User: The target is a bacterial DUF4387 domain-containing protein.

Target sequence: MKKVYLKDIAKVLRSKNSGPFEMTLDIIFKNKEDYEKIKGLGIINEDLISRIYNIDREKIITFVYFDAANAIKITIPRLRPQGTVGETDMHAAQQHIPLMFVEVPWE

Starting nanobody, numbered sequentially along the chain: QVQLQESGGGLVQPGSSLRLSCAASGFLFRYWSMHWVRQAPGKGPEWVSSINHDSDIINYATSVKGRFSISRDNPSKTLYLQMNSLRPEDSAVYYCAAGRGYISSSDIDKFEYRGQGTQVTVSS

Predicted complex (target, then binder):
Amino acid sequence: MKKVYLKDIAKVLRSKNSGPFEMTLDIIFKNKEDYEKIKGLGIINEDLISRIYNIDREKIITFVYFDAANAIKITIPRLRPQGTVGETDMHAAQQHIPLMFVEVPWE
Amino acid sequence: QVQLQESGGGLVQPGSSLRLSCAASGFLFRYWSMHWVRQAPGKGPEWVSSINHDSDIINYATSVKGRFSISRDNPSKTLYLQMNSLRPEDSAVYYCAAGRGYISSSDIDKFEYRGQGTQVTVSS
Repeated sequence: MKKVYLKDIAKVLRSKNSGPFEMTLDIIFKNKEDYEKIKGLGIINEDLISRIYNIDREKIITFVYFDAANAIKITIPRLRPQGTVGETDMHAAQQHIPLMFVEVPWE
Repeated sequence: QVQLQESGGGLVQPGSSLRLSCAASGFLFRYWSMHWVRQAPGKGPEWVSSINHDSDIINYATSVKGRFSISRDNPSKTLYLQMNSLRPEDSAVYYCAAGRGYISSSDIDKFEYRGQGTQVTVSS
């Protein structure tokens, strides 16, 4: 199969703060068929998150394929050190960028 | 409705070969990683092997590496396990499973779909 970027098949791909030390990544697909393709491929997994965000797998707080919403929901620790300048809701809203360029097989 | 139907099990002597098949329907088989899992009486499930959608990533449990070979035929939606040099410790119910990515023994409960199984008994 050809490869495409995750950003080009996701309906929504975003990040936001979910607490003082946590951030959430949301990937929402256009329809159930696209969601089922991604779920079956298994490329979006905890090992991927560990690699692209450079965190230990056991530090991933939540990783869920949420069938009712055709979505993947991920909670991880904030990527910047505690108390640094620039830790804001807007800054966390840019943390999805590494996910945007994940390549997946797609027809 | 998703169906996974295993076949090809049986009673064989040590050193024999068997080929298991798994016929799949009701889901996008072409996109799914497929797996074999086995369970012996009184033991927990044991991951055996996995194969990705294009058969270019294949993994085996250490206990079967070199003896077992996993394959798939995407047009016919069929998964296979060739089992050579069978040993009594290979006796188990063998399940075909579909699930996300690469599976270790610690991830065995993350399969989305699993078949009813086929019995393999290796006895002298």

Expert: All structures and binding effects here are computed predictions, and experiments might show something different.

User: The binder's Asp54 in CDR2 grazes target Met1, and its Tyr113 in CDR3 grazes target Glu36. Will D54N/Y113H let it engage the target more strongly?

Expert: No, about as strongly, by prediction. Neither new residue holds a steady contact, and the old ones are probably too faint to be missed. The starting design remains the baseline.

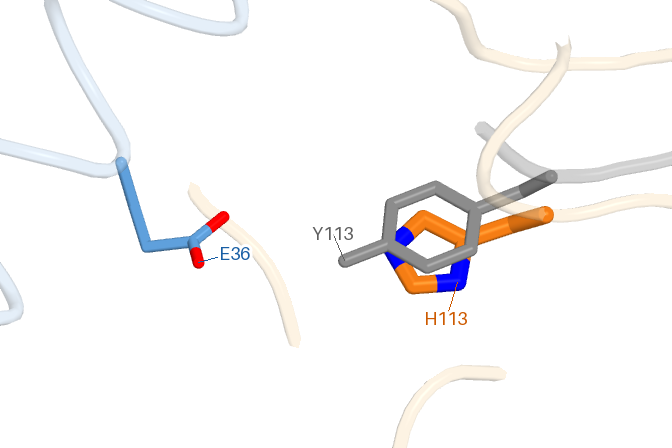
Y113H beside target Glu36, with the old side chain gray, the new one orange and the target blue. In every panel, a dashed line is a polar contact in that particular model; some don't hold up in repeat predictions, and the text doesn't count them.

User: Binder Arg30 in CDR1 rests on target Met1. In CDR3, Arg100 lies against target Lys39 and Tyr65, and Gly101 brushes target Gly42. Should R30M/R100Y/G101S go into affinity maturation?

Expert: No; it seems to undermine predicted binding. Met30 still meets target Met1, but Tyr100 keeps only target Tyr65, and Ser101 has no lasting contact. Losing the arginines' positive charge may hurt near this site's acidic residues, though no single edit can be blamed.

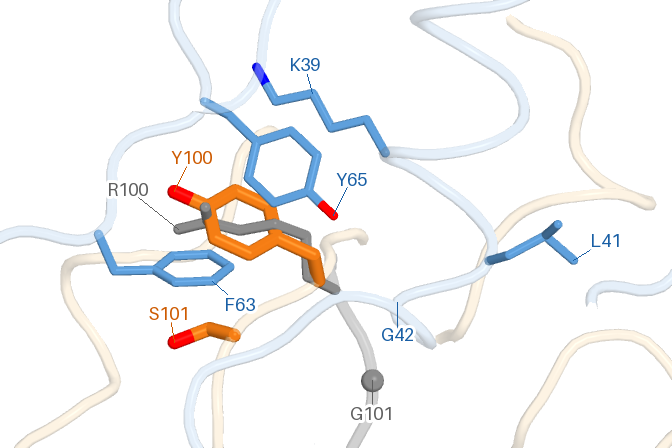
R100Y and G101S with target Lys39, Leu41, Gly42, Phe63 and Tyr65.

User: Binder Tyr31 in CDR1 nestles against target Met1, Lys37 and Leu41. Its backbone hydrogen-bonds to that of Leu41, and its side chain to the backbone of target Glu107. Is binding diminished in R30Y/Y31D, which also replaces the neighboring arginine?

Expert: Yes, predicted binding is greatly diminished, and the candidate has no reliable placement on the target. A short, charged aspartate is probably a poor substitute for an aromatic ring among largely nonpolar contacts, although R30Y may contribute.

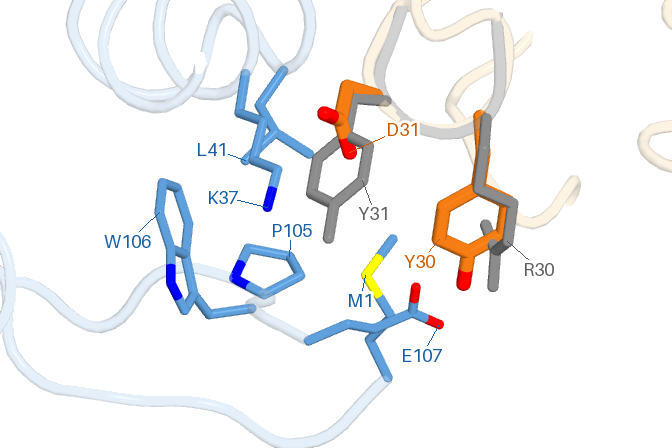
Y31D and R30Y overlaid on the baseline pose, near target Met1, Lys37, Leu41 and Glu107.

User: Rate Y31N/R100Q as a modification. It replaces the binder's ring against target Leu41 and its arginine against target Lys39 and Tyr65.

Expert: Very harmful, most likely. No dependable complex is predicted, so the new contacts are unknown. Asparagine can form hydrogen bonds, but presumably cannot cover the surface that tyrosine does.

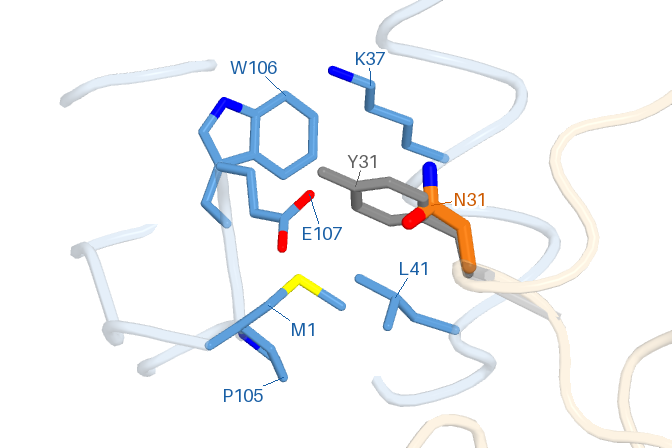
Y31N overlaid on the baseline pose, with target Met1, Lys37 and Leu41.

User: Binder Lys110 in CDR3 forms a salt bridge with target Glu46 but sits near the like charge of target Arg57. True or false: R100P/K110R, which also takes the arginine off target Lys39 and Tyr65, changes binding very little from the baseline.

Expert: True, as modelled, so the baseline stays. Pro100 only skims target Lys39, Gly40 and Gly42, and Arg110 has no steady partner. The old contacts appear dispensable, perhaps because nearby repulsion offsets the salt bridge.

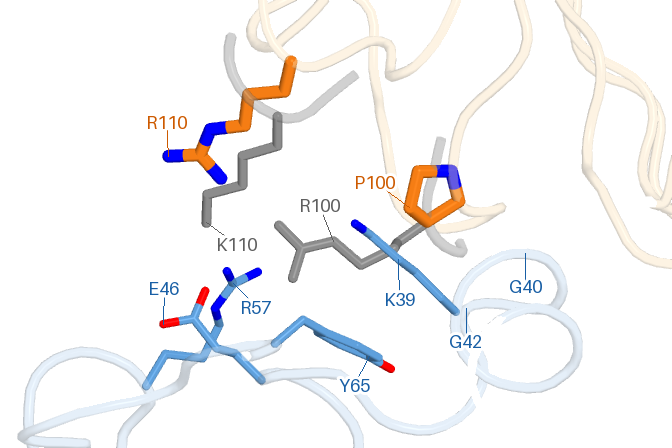
R100P and K110R with target Lys39, Glu46, Arg57 and Tyr65.

User: Will Y31G/G101D let the binder engage more strongly? Tyr31 leans on target Met1, Lys37 and Leu41, while Gly101 just reaches target Gly42.

Expert: No, far less strongly in the prediction, with no convincing bound arrangement. Glycine retains the backbone groups for hydrogen bonding, but it adds flexibility and offers no side chain to bury. That may explain the loss, with an unknown share from G101D.

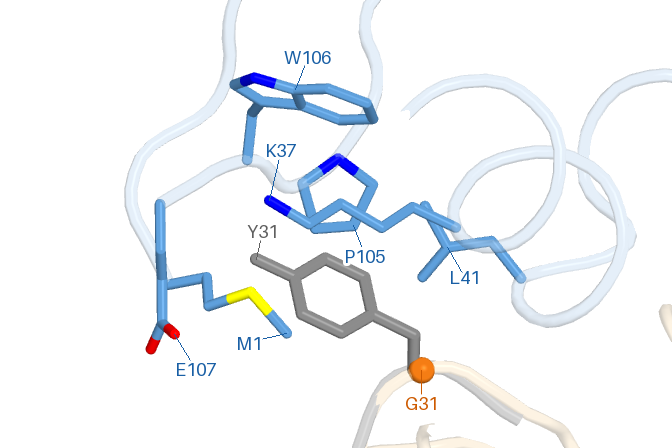
Y31G overlaid on the baseline pose, beside target Met1, Lys37 and Leu41.

User: Should R30F/Y31W/K110R go into affinity maturation? It changes the binder's CDR1 pair on target Met1 and its lysine paired with target Glu46.

Expert: No; it seems to undermine modelled binding severely, leaving the binder's position uncertain. Tryptophan is aromatic but may be too bulky for tyrosine's place, and losing Arg30 could also be costly.

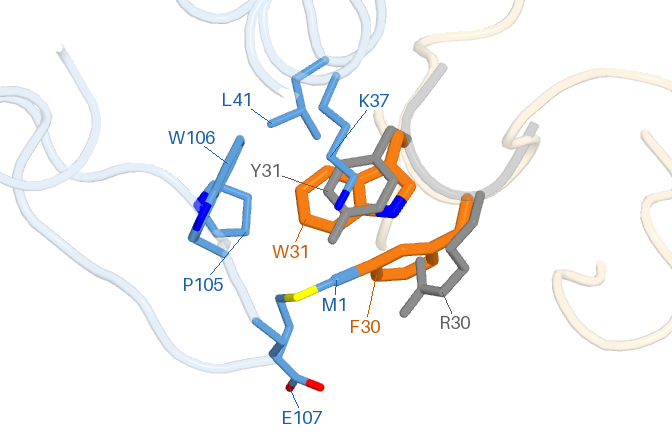
Y31W and R30F with target Met1, Lys37, Leu41 and Trp106.

User: In the binder's CDR3, Arg100 contacts target Lys39 and Tyr65, Ile103 has no stable contact, and Asp107 forms a salt bridge with target Arg57. Is binding diminished in R100P/I103V/D107L?

Expert: No, it is predicted to be undiminished, though no better, and the baseline stands. None of the new residues engages the target steadily. The lost salt bridge apparently contributes little, as is common when water competes for the charges.

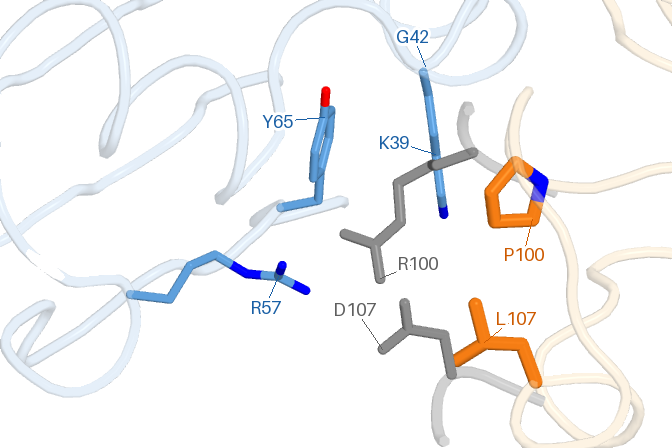
R100P and D107L with target Lys39, Gly42, Arg57 and Tyr65.

User: Binder Leu28 in CDR1 lies against target Lys37, as Tyr31 does. Rate L28H/Y31I for its effect on binding.

Expert: Most likely very harmful, with no trustworthy predicted fit. Isoleucine is hydrophobic, but its branched shape probably cannot stand in for a flat ring. The histidine's effect cannot be separated out.

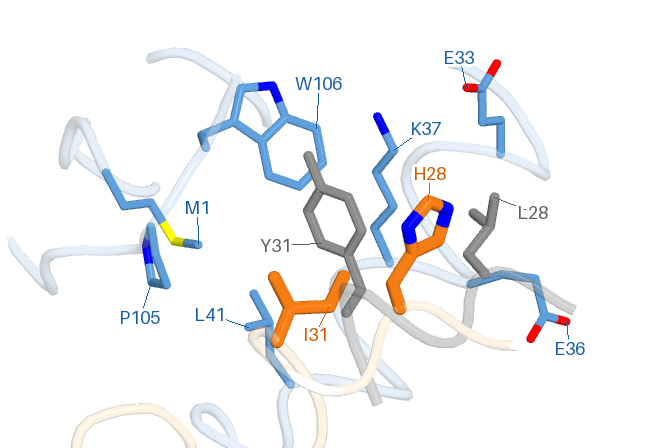
Y31I and L28H with target Met1, Glu33, Glu36, Lys37 and Leu41.

User: The binder's CDR3 residues Gly99 and Tyr113 lightly touch target Gly40 and Glu36, respectively. True or false: G99S/Y113S changes binding very little.

Expert: True, by prediction, and neither edit is kept. Ser99 still grazes target Gly40, while Ser113 loses touch. Elsewhere, binder Leu28 reaches target Glu36, Tyr31 reaches target Gly40, and Asp54 bonds to the backbone of target Met1. These gains may balance the losses: Tyr31's bond to target Glu107, binder Trp32's contact with target Lys39, and binder Ser33's backbone bond to target Gly40.

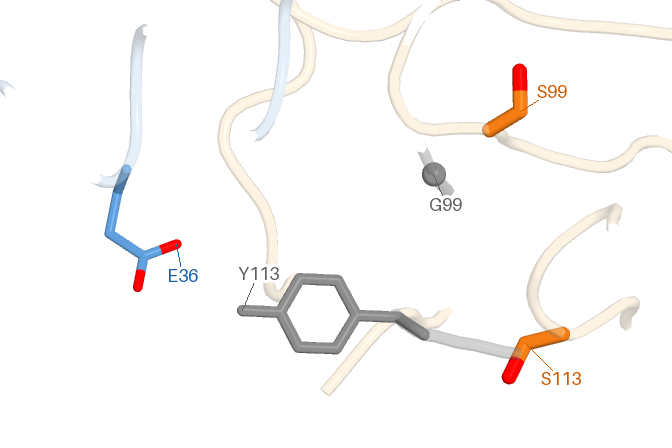
G99S and Y113S with target Glu36.

User: Binder Arg30 touches target Met1, and Tyr31's hydroxyl bonds to the backbone of target Glu107. Will R30E/Y31F make the binder engage more strongly?

Expert: No, it is expected to engage much less strongly, and no clear binding mode emerges. Phenylalanine lacks only the hydroxyl, but that does not prove the hydroxyl essential. Glutamate also reverses the charge at position 30 and could repel the target's acidic C-terminus.

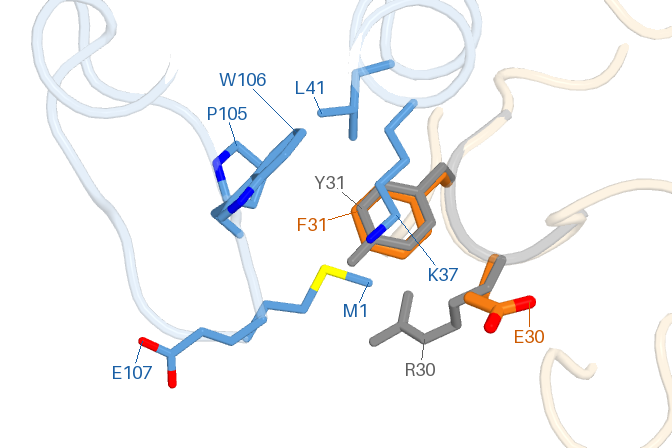
Y31F and R30E with target Met1, Leu41 and Glu107.

User: Should L28Y/K110R go into affinity maturation? Binder Leu28 rests on target Lys37, and Lys110 pairs with target Glu46.

Expert: Yes; it seems to boost predicted binding, and this candidate becomes the baseline. Tyr28 spreads across Glu33, Glu36 and Lys37 on a target helix, while Arg110 only brushes target Glu46. Binder Arg30 gains a salt bridge to target Glu107, Tyr31 reaches target Trp106, and Trp32 bonds to the backbone of target Glu36. The larger ring plausibly seats CDR1 better, especially as K110R appears earlier in a neutral candidate, but neither edit is isolated.

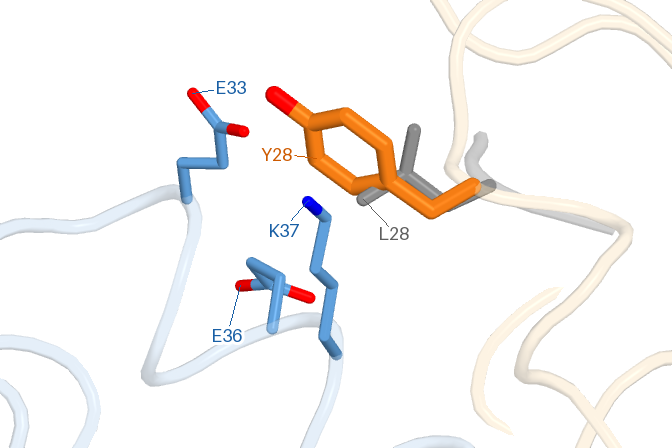
L28Y with target Glu33, Glu36 and Lys37.

User: Is binding diminished in Y28T/R30L/R110P? It replaces that ring on the target helix, the arginine bridging to target Glu107, and the arginine near target Glu46.

Expert: Yes, sharply diminished in the prediction, which yields no credible docking. Leucine cannot form the salt bridge, threonine offers less surface, and proline may distort CDR3. Any of these could contribute.

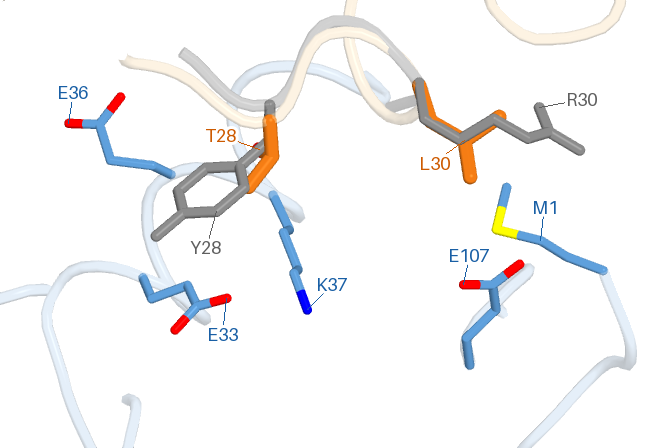
Y28T and R30L with target Met1, Glu33, Glu36, Lys37 and Glu107.

User: Rate Y28P/R100P/S104G. Binder Tyr28 covers target Glu33, Glu36 and Lys37, Arg100 meets target Lys39 and Tyr65, and Ser104 in CDR3 has no regular partner.

Expert: Beneficial, most likely, according to the predictions, so all three edits enter the baseline. Pro28 sits against target Glu36 and Lys37, Pro100 skims target Lys39, Gly40 and Gly42, and Gly104 stays unengaged. Binder Gly101 takes over from Ser33 in bonding backbone to backbone with target Gly40. Binder Tyr113 gains a hydrogen bond to target Glu36, while binder His53 leaves target Pro105. Proline restricts the backbone and glycine frees it, so the gain may come from better loop shapes.

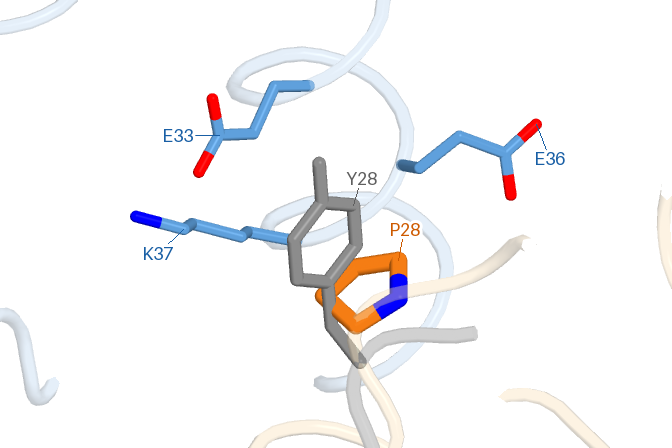
Y28P with target Glu33, Glu36 and Lys37.

User: Binder Tyr31 now contacts target Met1, Lys37, Leu41 and Trp106, and Gly99 grazes target Gly40. True or false: Y31N/G99E changes binding very little from the baseline.

Expert: False; computed binding deteriorates badly, and the complex cannot be placed with confidence. Asparagine at position 31 fares poorly with a different companion edit too, which points toward the missing ring, though Glu99 might also crowd the interface.

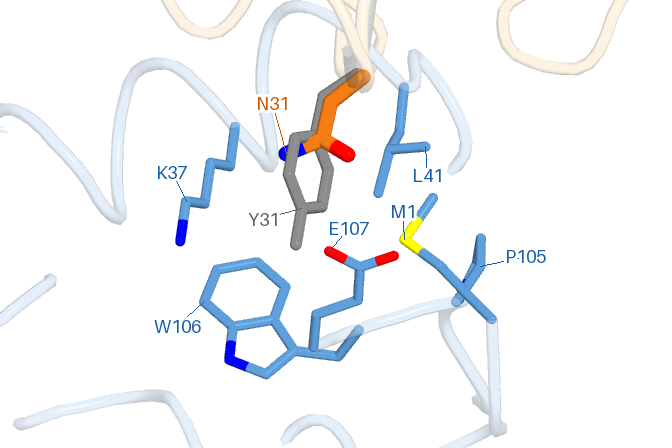
Y31N overlaid on the baseline pose, with target Met1, Lys37, Leu41 and Trp106.

User: Binder His53 in CDR2 touches target Leu41, and Tyr102 in CDR3 makes no consistent contact. Will H53Y/Y102E let the binder engage more strongly?

Expert: Yes, more strongly as modelled, and both edits join the baseline. Tyr53 lies against target Met1, Leu41 and Pro105, while Glu102 has no steady partner. The larger ring probably covers this hydrophobic patch better, although an indirect effect of Y102E remains possible.

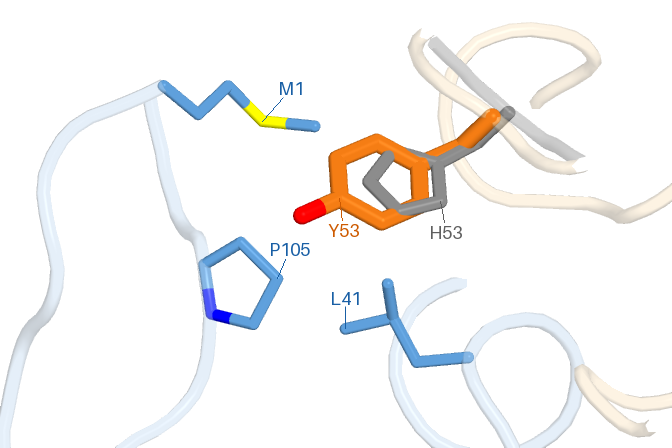
H53Y with target Met1, Leu41 and Pro105.

User: Should R30T/Y31V go into affinity maturation? Both of the old binder residues contact target Met1 and Glu107, and Tyr31 also meets target Lys37, Leu41 and Trp106.

Expert: No; it is predicted to undermine binding heavily, with no well-defined complex. These short, branched side chains presumably replace neither arginine's charge and reach nor tyrosine's broad face.

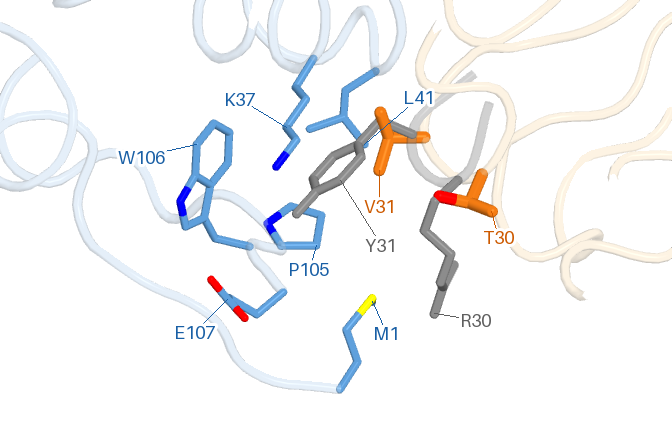
Y31V and R30T with target Met1, Leu41, Trp106 and Glu107.

User: Binder Arg30 rests on target Met1 and pairs with target Glu107, while Tyr113 hydrogen-bonds to target Glu36. Is binding diminished in R30H/Y113N?

Expert: Yes, modelled binding is greatly diminished. His30 keeps the Met1 contact without the salt bridge, and Asn113 holds no contact. Binder Glu112 also loses its salt bridge to target Lys39, though it escapes the like charge of target Asp67. The combined loss of polar contacts is the likely cause.

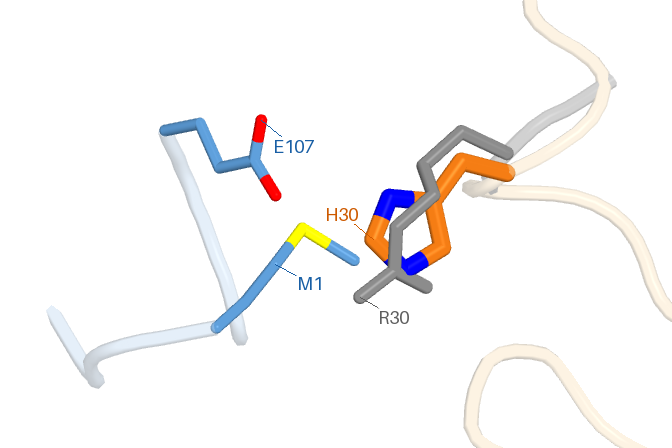
R30H with target Met1 and Glu107.

User: Rate R30W/E112Q. It replaces the binder's arginine paired with target Glu107 and its CDR3 glutamate paired with target Lys39, near target Asp67.

Expert: Very harmful to predicted binding, most likely, so the baseline is unchanged. Trp30 still lies on target Met1, and Gln112 only brushes target Lys39. Nonpolar contact and relief from repulsion apparently cannot repay the lost salt bridges, whose separate costs are unknown.

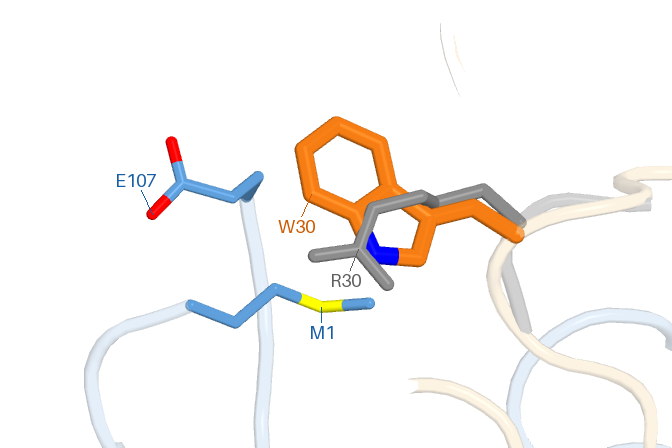
R30W with target Met1 and Glu107.

User: Which design is best overall?

Expert: The current baseline, carrying L28P/H53Y/R100P/Y102E/S104G/K110R, is predicted to bind far better than the start, with a confidently modelled interface.

Its sequence: QVQLQESGGGLVQPGSSLRLSCAASGFPFRYWSMHWVRQAPGKGPEWVSSINYDSDIINYATSVKGRFSISRDNPSKTLYLQMNSLRPEDSAVYYCAAGPGEIGSSDIDRFEYRGQGTQVTVSS

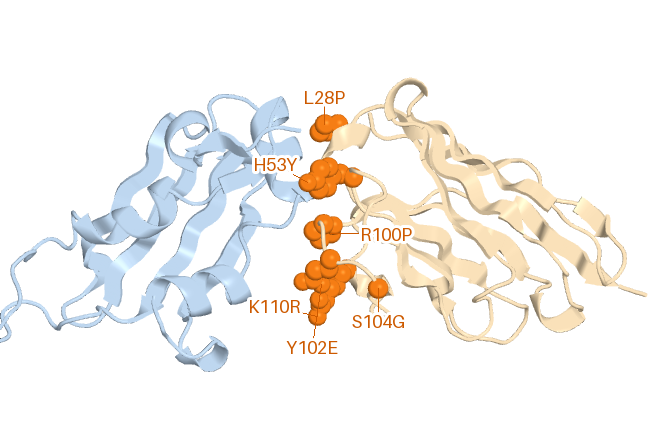
The whole final complex, with the target pale blue, the binder pale orange and side chains that differ from the start as orange spheres.

User: What does this target want from a binder?

Expert: The predictions favor an interface built around CDR1. Binder Tyr31 lies among target Met1, Lys37, Leu41 and Trp106, while Arg30 supplies a long, positive side chain for target Glu107. Every candidate replacing either fares worse, although always with other edits present. Binder Trp32, never varied, covers target Lys39 and Gly40. Proline or tyrosine at binder position 28 appears to suit the target helix, and tyrosine at 53 suits the target's Met1, Leu41 and Pro105 patch.

In CDR3, the favored design bonds Gly101's backbone to target Gly40, pairs acidic Glu112 with target Lys39, and offers Tyr113's hydroxyl to target Glu36. The original binder side chains at 100, 107 and 110 seem expendable, leaving room to adjust loop shape.

The predictions argue against replacing Tyr31, even with another aromatic, against removing the positive charge at 30, and against giving up the polar contacts at 112 and 113 once they form.